Engineer: The target is a bacterial cytidine deaminase: MDRQALVEAARLAREGAYVPYSRFQVGAALRTRDGRVFTGCNIENASYPLCNCAERTALFSAIAAGMRPGEVAELAVIGDTEGPISPCGACRQVMLELCAPDTPVILANLGDARLVTTVGELLPFGFSGRDLGVV

The starting minibinder is: GMDIDLILLHAKMRRGPLEIDDVVDFLREYYGEESAEEIEELREALENGDARAAYRALARIFYRRYGEGSEDAYFMLMELYDKAIFLIEKKNQ

Backbone model:
Amino acid sequence: MDRQALVEAARLAREGAYVPYSRFQVGAALRTRDGRVFTGCNIENASYPLCNCAERTALFSAIAAGMRPGEVAELAVIGDTEGPISPCGACRQVMLELCAPDTPVILANLGDARLVTTVGELLPFGFSGRDLGVV
Amino acid sequence: GMDIDLILLHAKMRRGPLEIDDVVDFLREYYGEESAEEIEELREALENGDARAAYRALARIFYRRYGEGSEDAYFMLMELYDKAIFLIEKKNQ
């Protein structure tokens, strides 16, 4: 599956989003190194900490289906934004946990905007429990 | 509480560029009564491009409200720190 097809898979997945509060739909798709594809959409909850972003839906589904950390070949995220969509901080942390730092991430909008980056570039300073407790 | 406002801010933060005032004004509205000093420290850190000072201010705001080890604090810290880094990098251009 090429990059354009992965972005299209993310676009189709976006249509399933459960977003009664924000009405802002996001889709995500990842391809594993062995060629499997997993998708996700964002799922809101009235309790904010229970909201789940599209990226995490795709990553958690892949792990539940047997993918191991480091086996993501490429991840795409898409939303109805003026420029490329921006992953939230929680999703960047989960990507860093489950993906190699050089894993490509394609950030897209519904038009022609595309930004190709990597997991490592999305979270350049790193975050740890020590930063929360030591400072 | 303010879970719906957080959901809406989260969606706004995914849409595109923020300014320092967007983050500071949100924090003043929801945390200003107990964390006014830390919010001003955050503004200064962002103006000075000091990412570690920004992180420390955010952590103190959220752990005062939610306690250490809170998932709420962790998610908000991750969300806002990412935007703080973006704002610092934008300012340095």
């Amino acid at each position: 599956m090429d990059r354009q097809a992965l972005v299209e898979a993310a676009r189709l997945a976006r249509e399933g989003a459960y977003v009664p509060y924000s009405r802002f739909q996001v889709g995500a798709a990842l391809r594993t190194r062995d060629g499997r594809v997993f998708t996700g959409c964002n799922i809101e909850n009235a309790s904010y900490p229970l909201c789940n972003c599209a990226e995490r839906t795709a990553l958690f589904s892949a792990i539940a289906a047997g993918m191991r950390p480091g086996e993501v070949a490429e991840l795409a995220v898409i939303g109805d934004t003026e420029g490329p969509i921006s992953p939230c901080g929680a999703c960047r942390q989960v990507m860093l946990e489950l993906c190699a730092p050089d894993t490509p991430v394609i950030l897209a909008n519904l038009g022609d905007a595309r930004l190709v980056t990597t997991v490592g570039e999305l979270l350049p300073f790193g975050f740890s429990g020590r930063d929360l407790g030591v400072v | 509480g303010m879970d719906i406002d957080l959901i809406l801010l989260h969606a706004k933060m995914r849409r595109g560029p923020l300014e320092i005032d967007d983050v500071v004004d949100f924090l003043r509205e929801y945390y200003g009564e107990e964390s006014a000093e830390e919010i001003e420290e955050l503004r200064e850190a962002l103006e000075n491009g000091d990412a570690r000072a920004a992180y420390r201010a955010l952590a103190r705001i959220f752990y005062r409200r939610y306690g250490e080890g809170s998932e709420d604090a962790y998610f908000m810290l991750m969300e806002l720190y990412d935007k703080a880094i973006f704002l610092i990098e934008k300012k340095n251009q």

Analyst: Every structure and outcome here is a computed prediction, and no affinity has been measured.

Engineer: True or false: K83R is predicted to make the starting design a weaker binder.

Analyst: False; predicted binding barely shifts. The binder's Lys83 hydrogen-bonds to target Ser86 but sits near the like-charged target Arg92. Arginine has no steady contact, so losing the bond and escaping the repulsion may cancel. The starting design remains the reference.

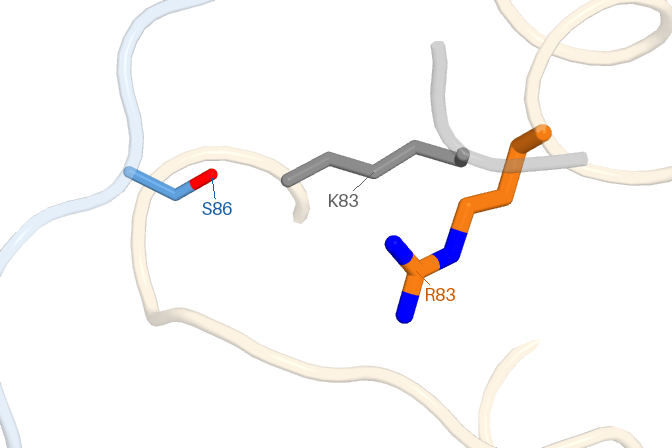
K83R near target Ser86, with the old side chain gray, the new one orange and the target's residues blue. Dashes in these pictures mark polar contacts in a single prediction; the description keeps to bonds found in a majority of the models.

Engineer: Is predicted binding preserved, improved or reduced following R14P with E68N?

Analyst: Sharply reduced, and the complex can't be modelled reliably. Binder Arg14 lies against target Phe24, Val26 and Ile85, forms a salt bridge with target Glu55 and hydrogen-bonds to the backbone of target Ser86. Proline gives up the charge and reach, and tends to break helices. That is the likelier cause, since binder Glu68 has no lasting contact, but the edits aren't separated.

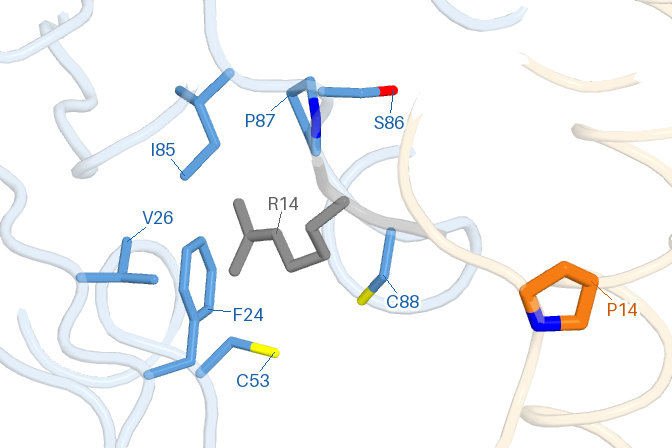
R14P laid onto the reference pose, near target Phe24, Val26, Ile85 and Ser86.

Engineer: Is the target expected to be bound less tightly after Y55L?

Analyst: Yes, less tightly, and the modelled pose becomes uncertain. Tyr55, in the binder's third helix, only grazes target Leu132, which hardly explains the loss. Its ring may support the binder's own fold.

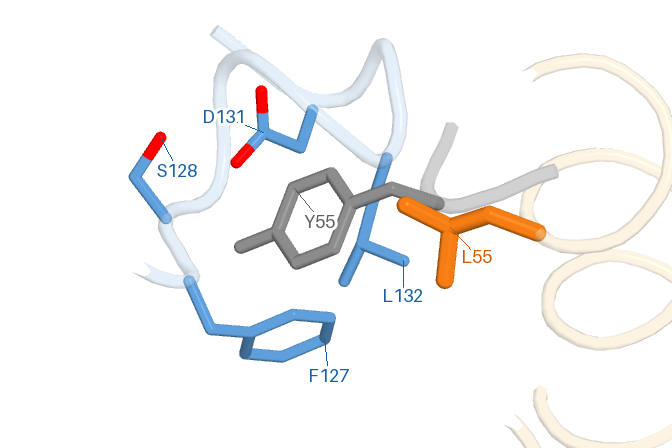
Y55L near target Phe127 and Leu132.

Engineer: Does R15S enhance predicted binding?

Analyst: No, it is essentially unaltered. Binder Arg15 brushes target Phe24, Asp80 and Thr81, and serine brushes only Thr81. Such glancing contacts seem to contribute little.

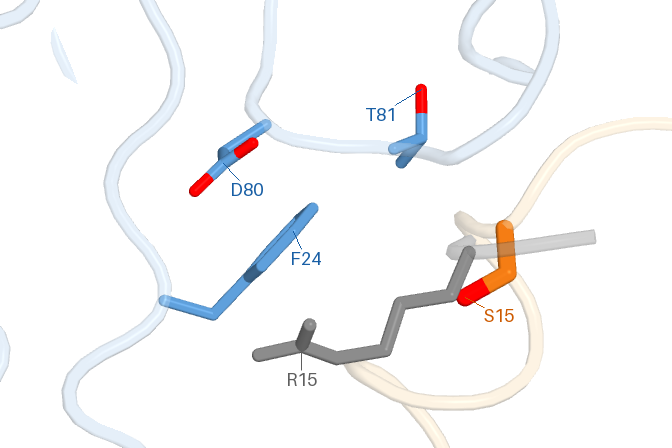
R15S beside target Phe24, Asp80 and Thr81.

Engineer: Is E79D predicted to strengthen or weaken binding?

Analyst: Neither. Glu79, in the binder's fourth helix, skims target Cys88 and Gly89. The shorter aspartate keeps the charge and rests against Cys88, with no evident benefit.

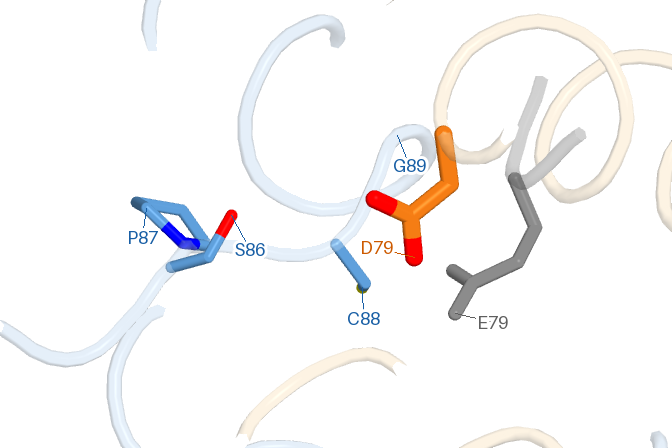
E79D beside target Cys88 and Gly89.

Engineer: Does A51L make the modelled binder less effective?

Analyst: No, it is predicted to bind about as well. Neither alanine nor leucine at this third-helix position engages the target, so the added bulk seems simply to be tolerated.

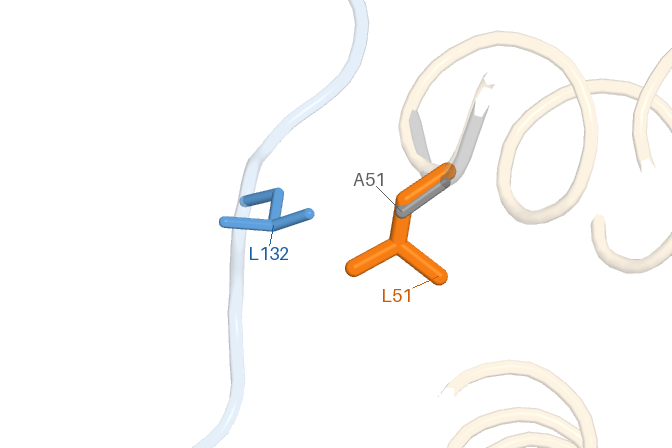
A51L near target Leu132, with the old binder laid onto the new pose.

Engineer: True or false: D3Q with D82F weakens predicted binding.

Analyst: False; it hardly moves. Glutamine keeps binder Asp3's hydrogen bond to the backbone of target Tyr48, but loses its packing against target Ser47 and Tyr48. Phenylalanine gives up binder Asp82's salt bridge to target Arg92, stays against target Gly89 and reaches target Leu123. Nonpolar contact may offset the losses.

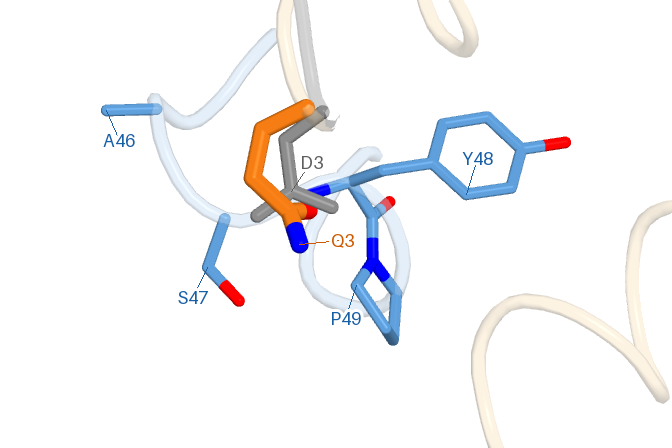
D3Q beside target Ser47, Tyr48 and Pro49.

Engineer: Do F75Y and D82W together preserve, improve or reduce predicted binding?

Analyst: They preserve it. Either ring at binder position 75 sits on target Pro49. Binder Trp82 trades the salt bridge for packing against target Leu123 and Phe125, while still touching Gly89.

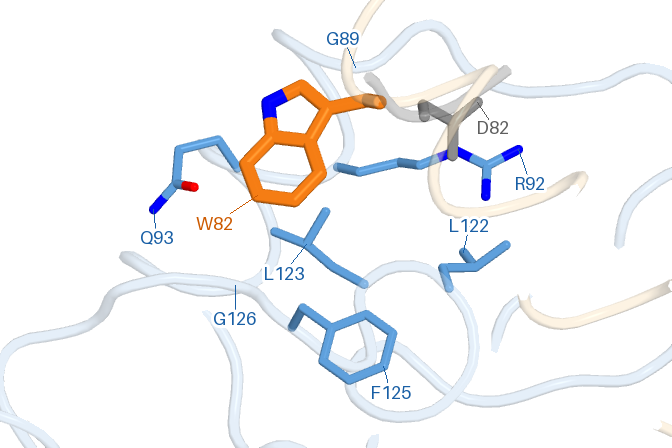
D82W near target Gly89, Arg92, Leu123 and Phe125.

Engineer: Will the target be bound less tightly in the model after D82W alone?

Analyst: No, about equally tightly. The tryptophan now lies against target Leu123 and Phe127. In this design, a large ring can apparently stand in for the salt bridge without bettering it. The reference is still the starting design.

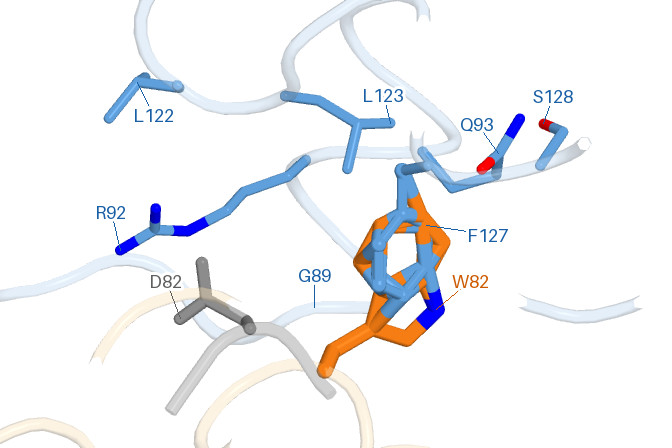
D82W near target Arg92, Leu123 and Phe127.

Engineer: Does the Y63F, E68Y mutant enhance computed binding?

Analyst: No, it reduces it, leaving no trustworthy pose. Neither Tyr63 in the binder's third helix nor Glu68 in its loop holds the target, so the contacts don't explain this. Both mutants altering Glu68 fare poorly, but each carries another edit.

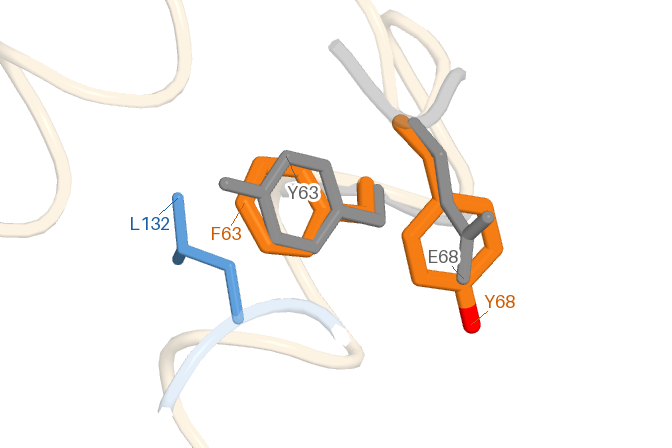
Y63F and E68Y laid onto the reference pose, near target Leu132.

Engineer: Is D3Y predicted to strengthen or weaken binding?

Analyst: To strengthen it greatly. At the start of the binder's first helix, tyrosine gives up aspartate's backbone hydrogen bond but spreads across target Ser47, Tyr48 and Pro49. A broad ring plausibly suits this aromatic and proline surface better than a small charged group.

The pose also shifts. Binder Met13 meets target Cys88, binder Glu79 meets target Tyr48, and binder Asp82 hydrogen-bonds to the backbone of target Gly89. Binder Ala11 leaves target Phe24, and binder Arg14 loses some contacts. This mutant becomes the reference.

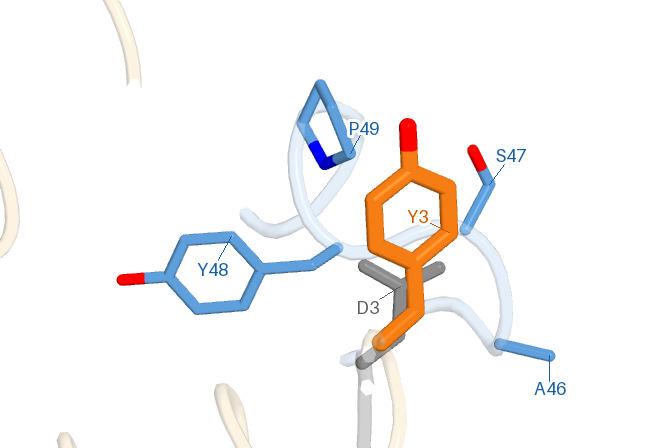
D3Y beside target Ser47, Tyr48 and Pro49.

Engineer: Does D82S render the binder less effective in the prediction?

Analyst: Yes, far less. Serine loses Asp82's hydrogen bond and scarcely reaches target Gly89. The pose moves, pulling binder Tyr3 off target Ser47 and Pro49. Serine may be too small either to hold that bond or to supply the packing that large rings offered in the starting design.

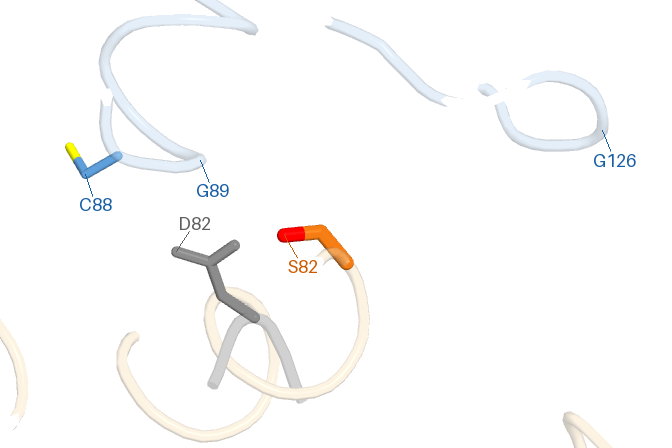
D82S near target Cys88 and Gly89.

Engineer: True or false: E79Q with I85R is predicted to give a weaker binder.

Analyst: True, much weaker. In the reference, binder Glu79 hydrogen-bonds to target Tyr48 and packs against it. Glutamine turns instead to target Cys88 and the Gly89 backbone, while binder Tyr3 loses its hold on target Ser47, Tyr48 and Pro49. Binder Ile85 has no stable contact, and arginine there only grazes target Phe125. Disruption around Tyr48 is a plausible cause, though neither edit can be singled out.

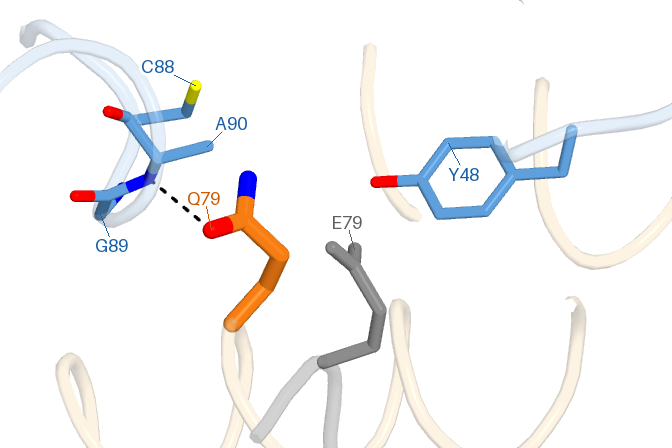
E79Q near target Tyr48, Cys88 and Gly89.

Engineer: Is predicted binding preserved, improved or reduced following E79A?

Analyst: Reduced. Alanine cannot hydrogen-bond through its side chain and hardly reaches target Tyr48. This lone edit suggests that the acid's contact with that tyrosine matters in the current pose.

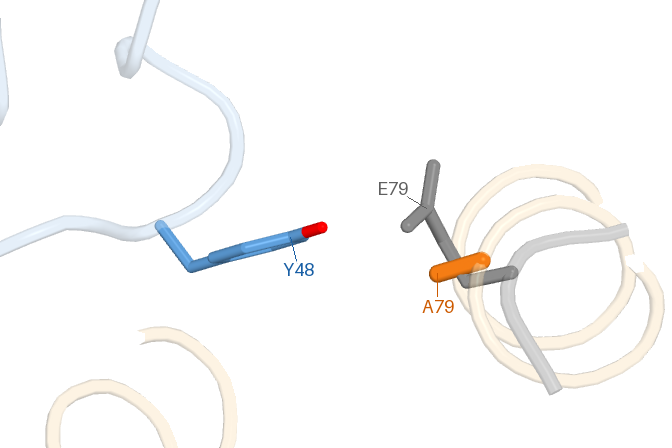
E79A beside target Tyr48.

Engineer: Is the target expected to be bound less tightly after P17S with K83R?

Analyst: No, more tightly. Binder Lys83 only brushes target Tyr48, whereas the longer arginine hydrogen-bonds to it. Meanwhile binder His10 loses its own bond to Tyr48 and its contact with target Cys88. Position 17, in a binder loop, has no steady contact either way, though serine could loosen the loop. K83R alone was neutral in the starting design, so the gain may come from the changed pose, from P17S or from both edits. Both carry into the new reference.

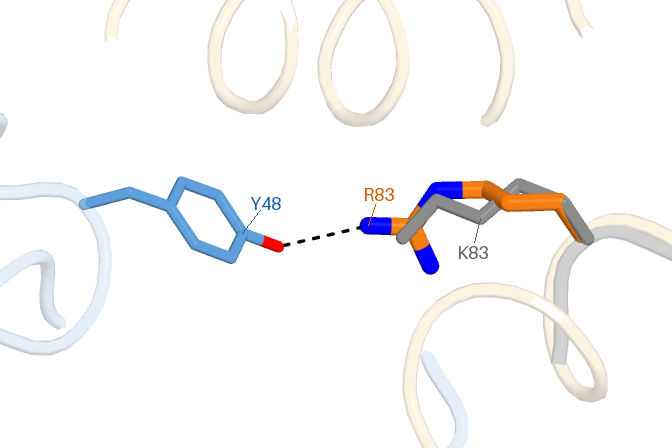
K83R beside target Tyr48.

Engineer: Does Y74W enhance modelled binding?

Analyst: No, it stays about level. Binder Tyr74 rests on target Val134, and tryptophan loses that contact. Binder Tyr55 and Tyr81 also part from target Leu132 and Phe127, respectively, so these contacts appear dispensable here. The edit isn't kept.

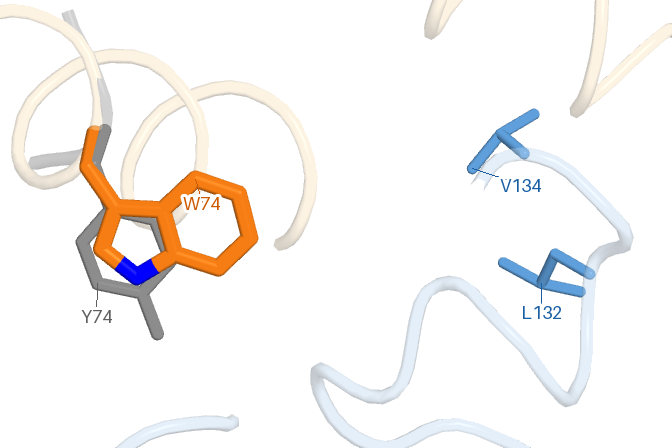
Y74W near target Leu132 and Val134.

Engineer: On this reference, is E79D predicted to strengthen or weaken binding?

Analyst: Neither, so the reference stands. Aspartate retains both the hydrogen bond and the packing with target Tyr48. Set beside the alanine result, this suggests that the acidic group matters more than its exact reach.

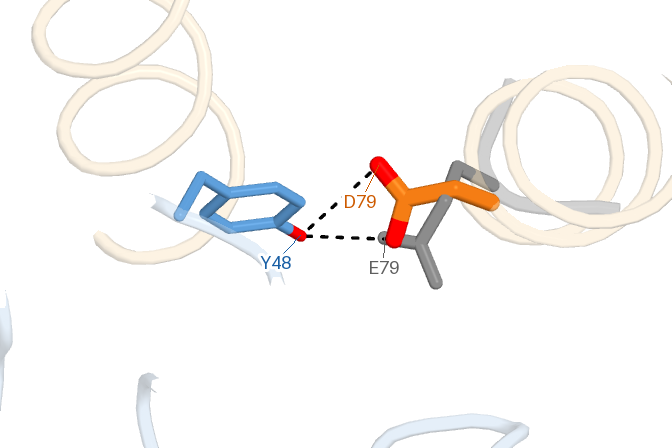
E79D beside target Tyr48.

Engineer: Do I4Y and R15F make the binder less effective in the model?

Analyst: Yes, predicted binding falls. Binder Ile4 fits against target Tyr21 and Ala46, while tyrosine keeps only Tyr21. Binder Arg15 now hydrogen-bonds to the backbone of target Ser22, and phenylalanine loses that bond while staying on target Phe24. Either loss could be responsible. Serine was tolerated at position 15 in the starting design, where that bond was absent.

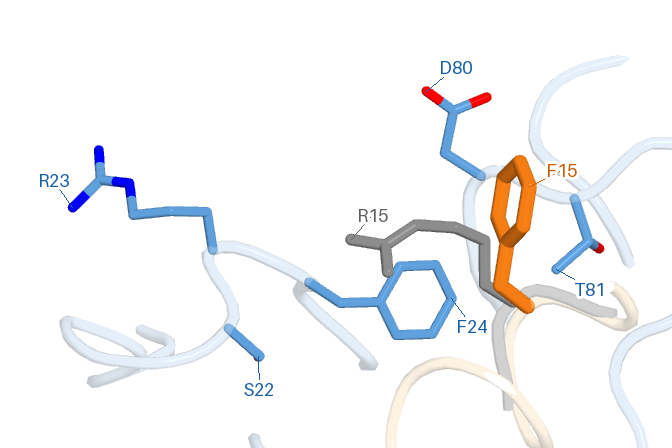
R15F near target Ser22, Arg23 and Phe24.

Engineer: Which design is best overall?

Analyst: The one carrying D3Y, P17S and K83R, with a confidently modelled interface and far better predicted binding than the start. Its sequence is: GMYIDLILLHAKMRRGSLEIDDVVDFLREYYGEESAEEIEELREALENGDARAAYRALARIFYRRYGEGSEDAYFMLMELYDRAIFLIEKKNQ

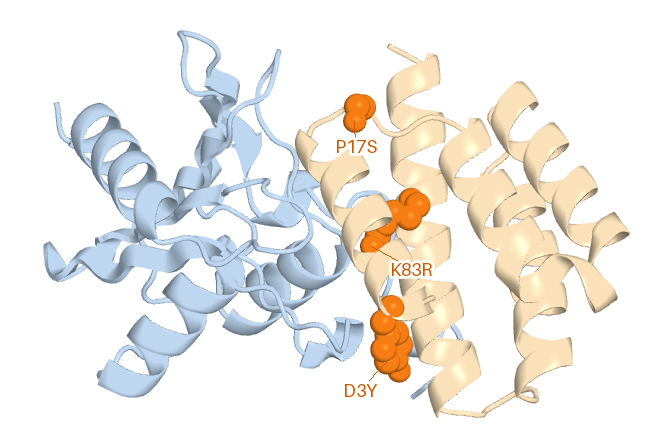
The whole final complex, with the target pale blue, the binder pale orange and side chains that differ from the start as orange spheres.

Engineer: What does this target want from a binder?

Analyst: The predictions favor surrounding target Tyr48 with the binder's first and fourth helices. That means an aromatic ring at binder position 3, also covering target Ser47 and Pro49, with nonpolar support from binder Leu6, Ile7 and Phe75. They favor an acid of either length at 79 and, less certainly, arginine at 83 alongside serine at 17, with the acid and arginine hydrogen-bonding to Tyr48.

Elsewhere, they favor keeping binder Asp82 for the target's Gly89 backbone, binder Arg14 for target Glu55 and Ser86, and binder Ile4 and Arg15 for the target's Tyr21 to Phe24 loop.

They disfavor shrinking binder position 79 to alanine, 82 to serine or 55 to leucine. Proline at 14, replacing Glu68, and the paired edits E79Q with I85R and I4Y with R15F also look risky, though their individual effects are unresolved. Extra bulk at 51, 74 or 82 brings no predicted gain in the designs where it appears.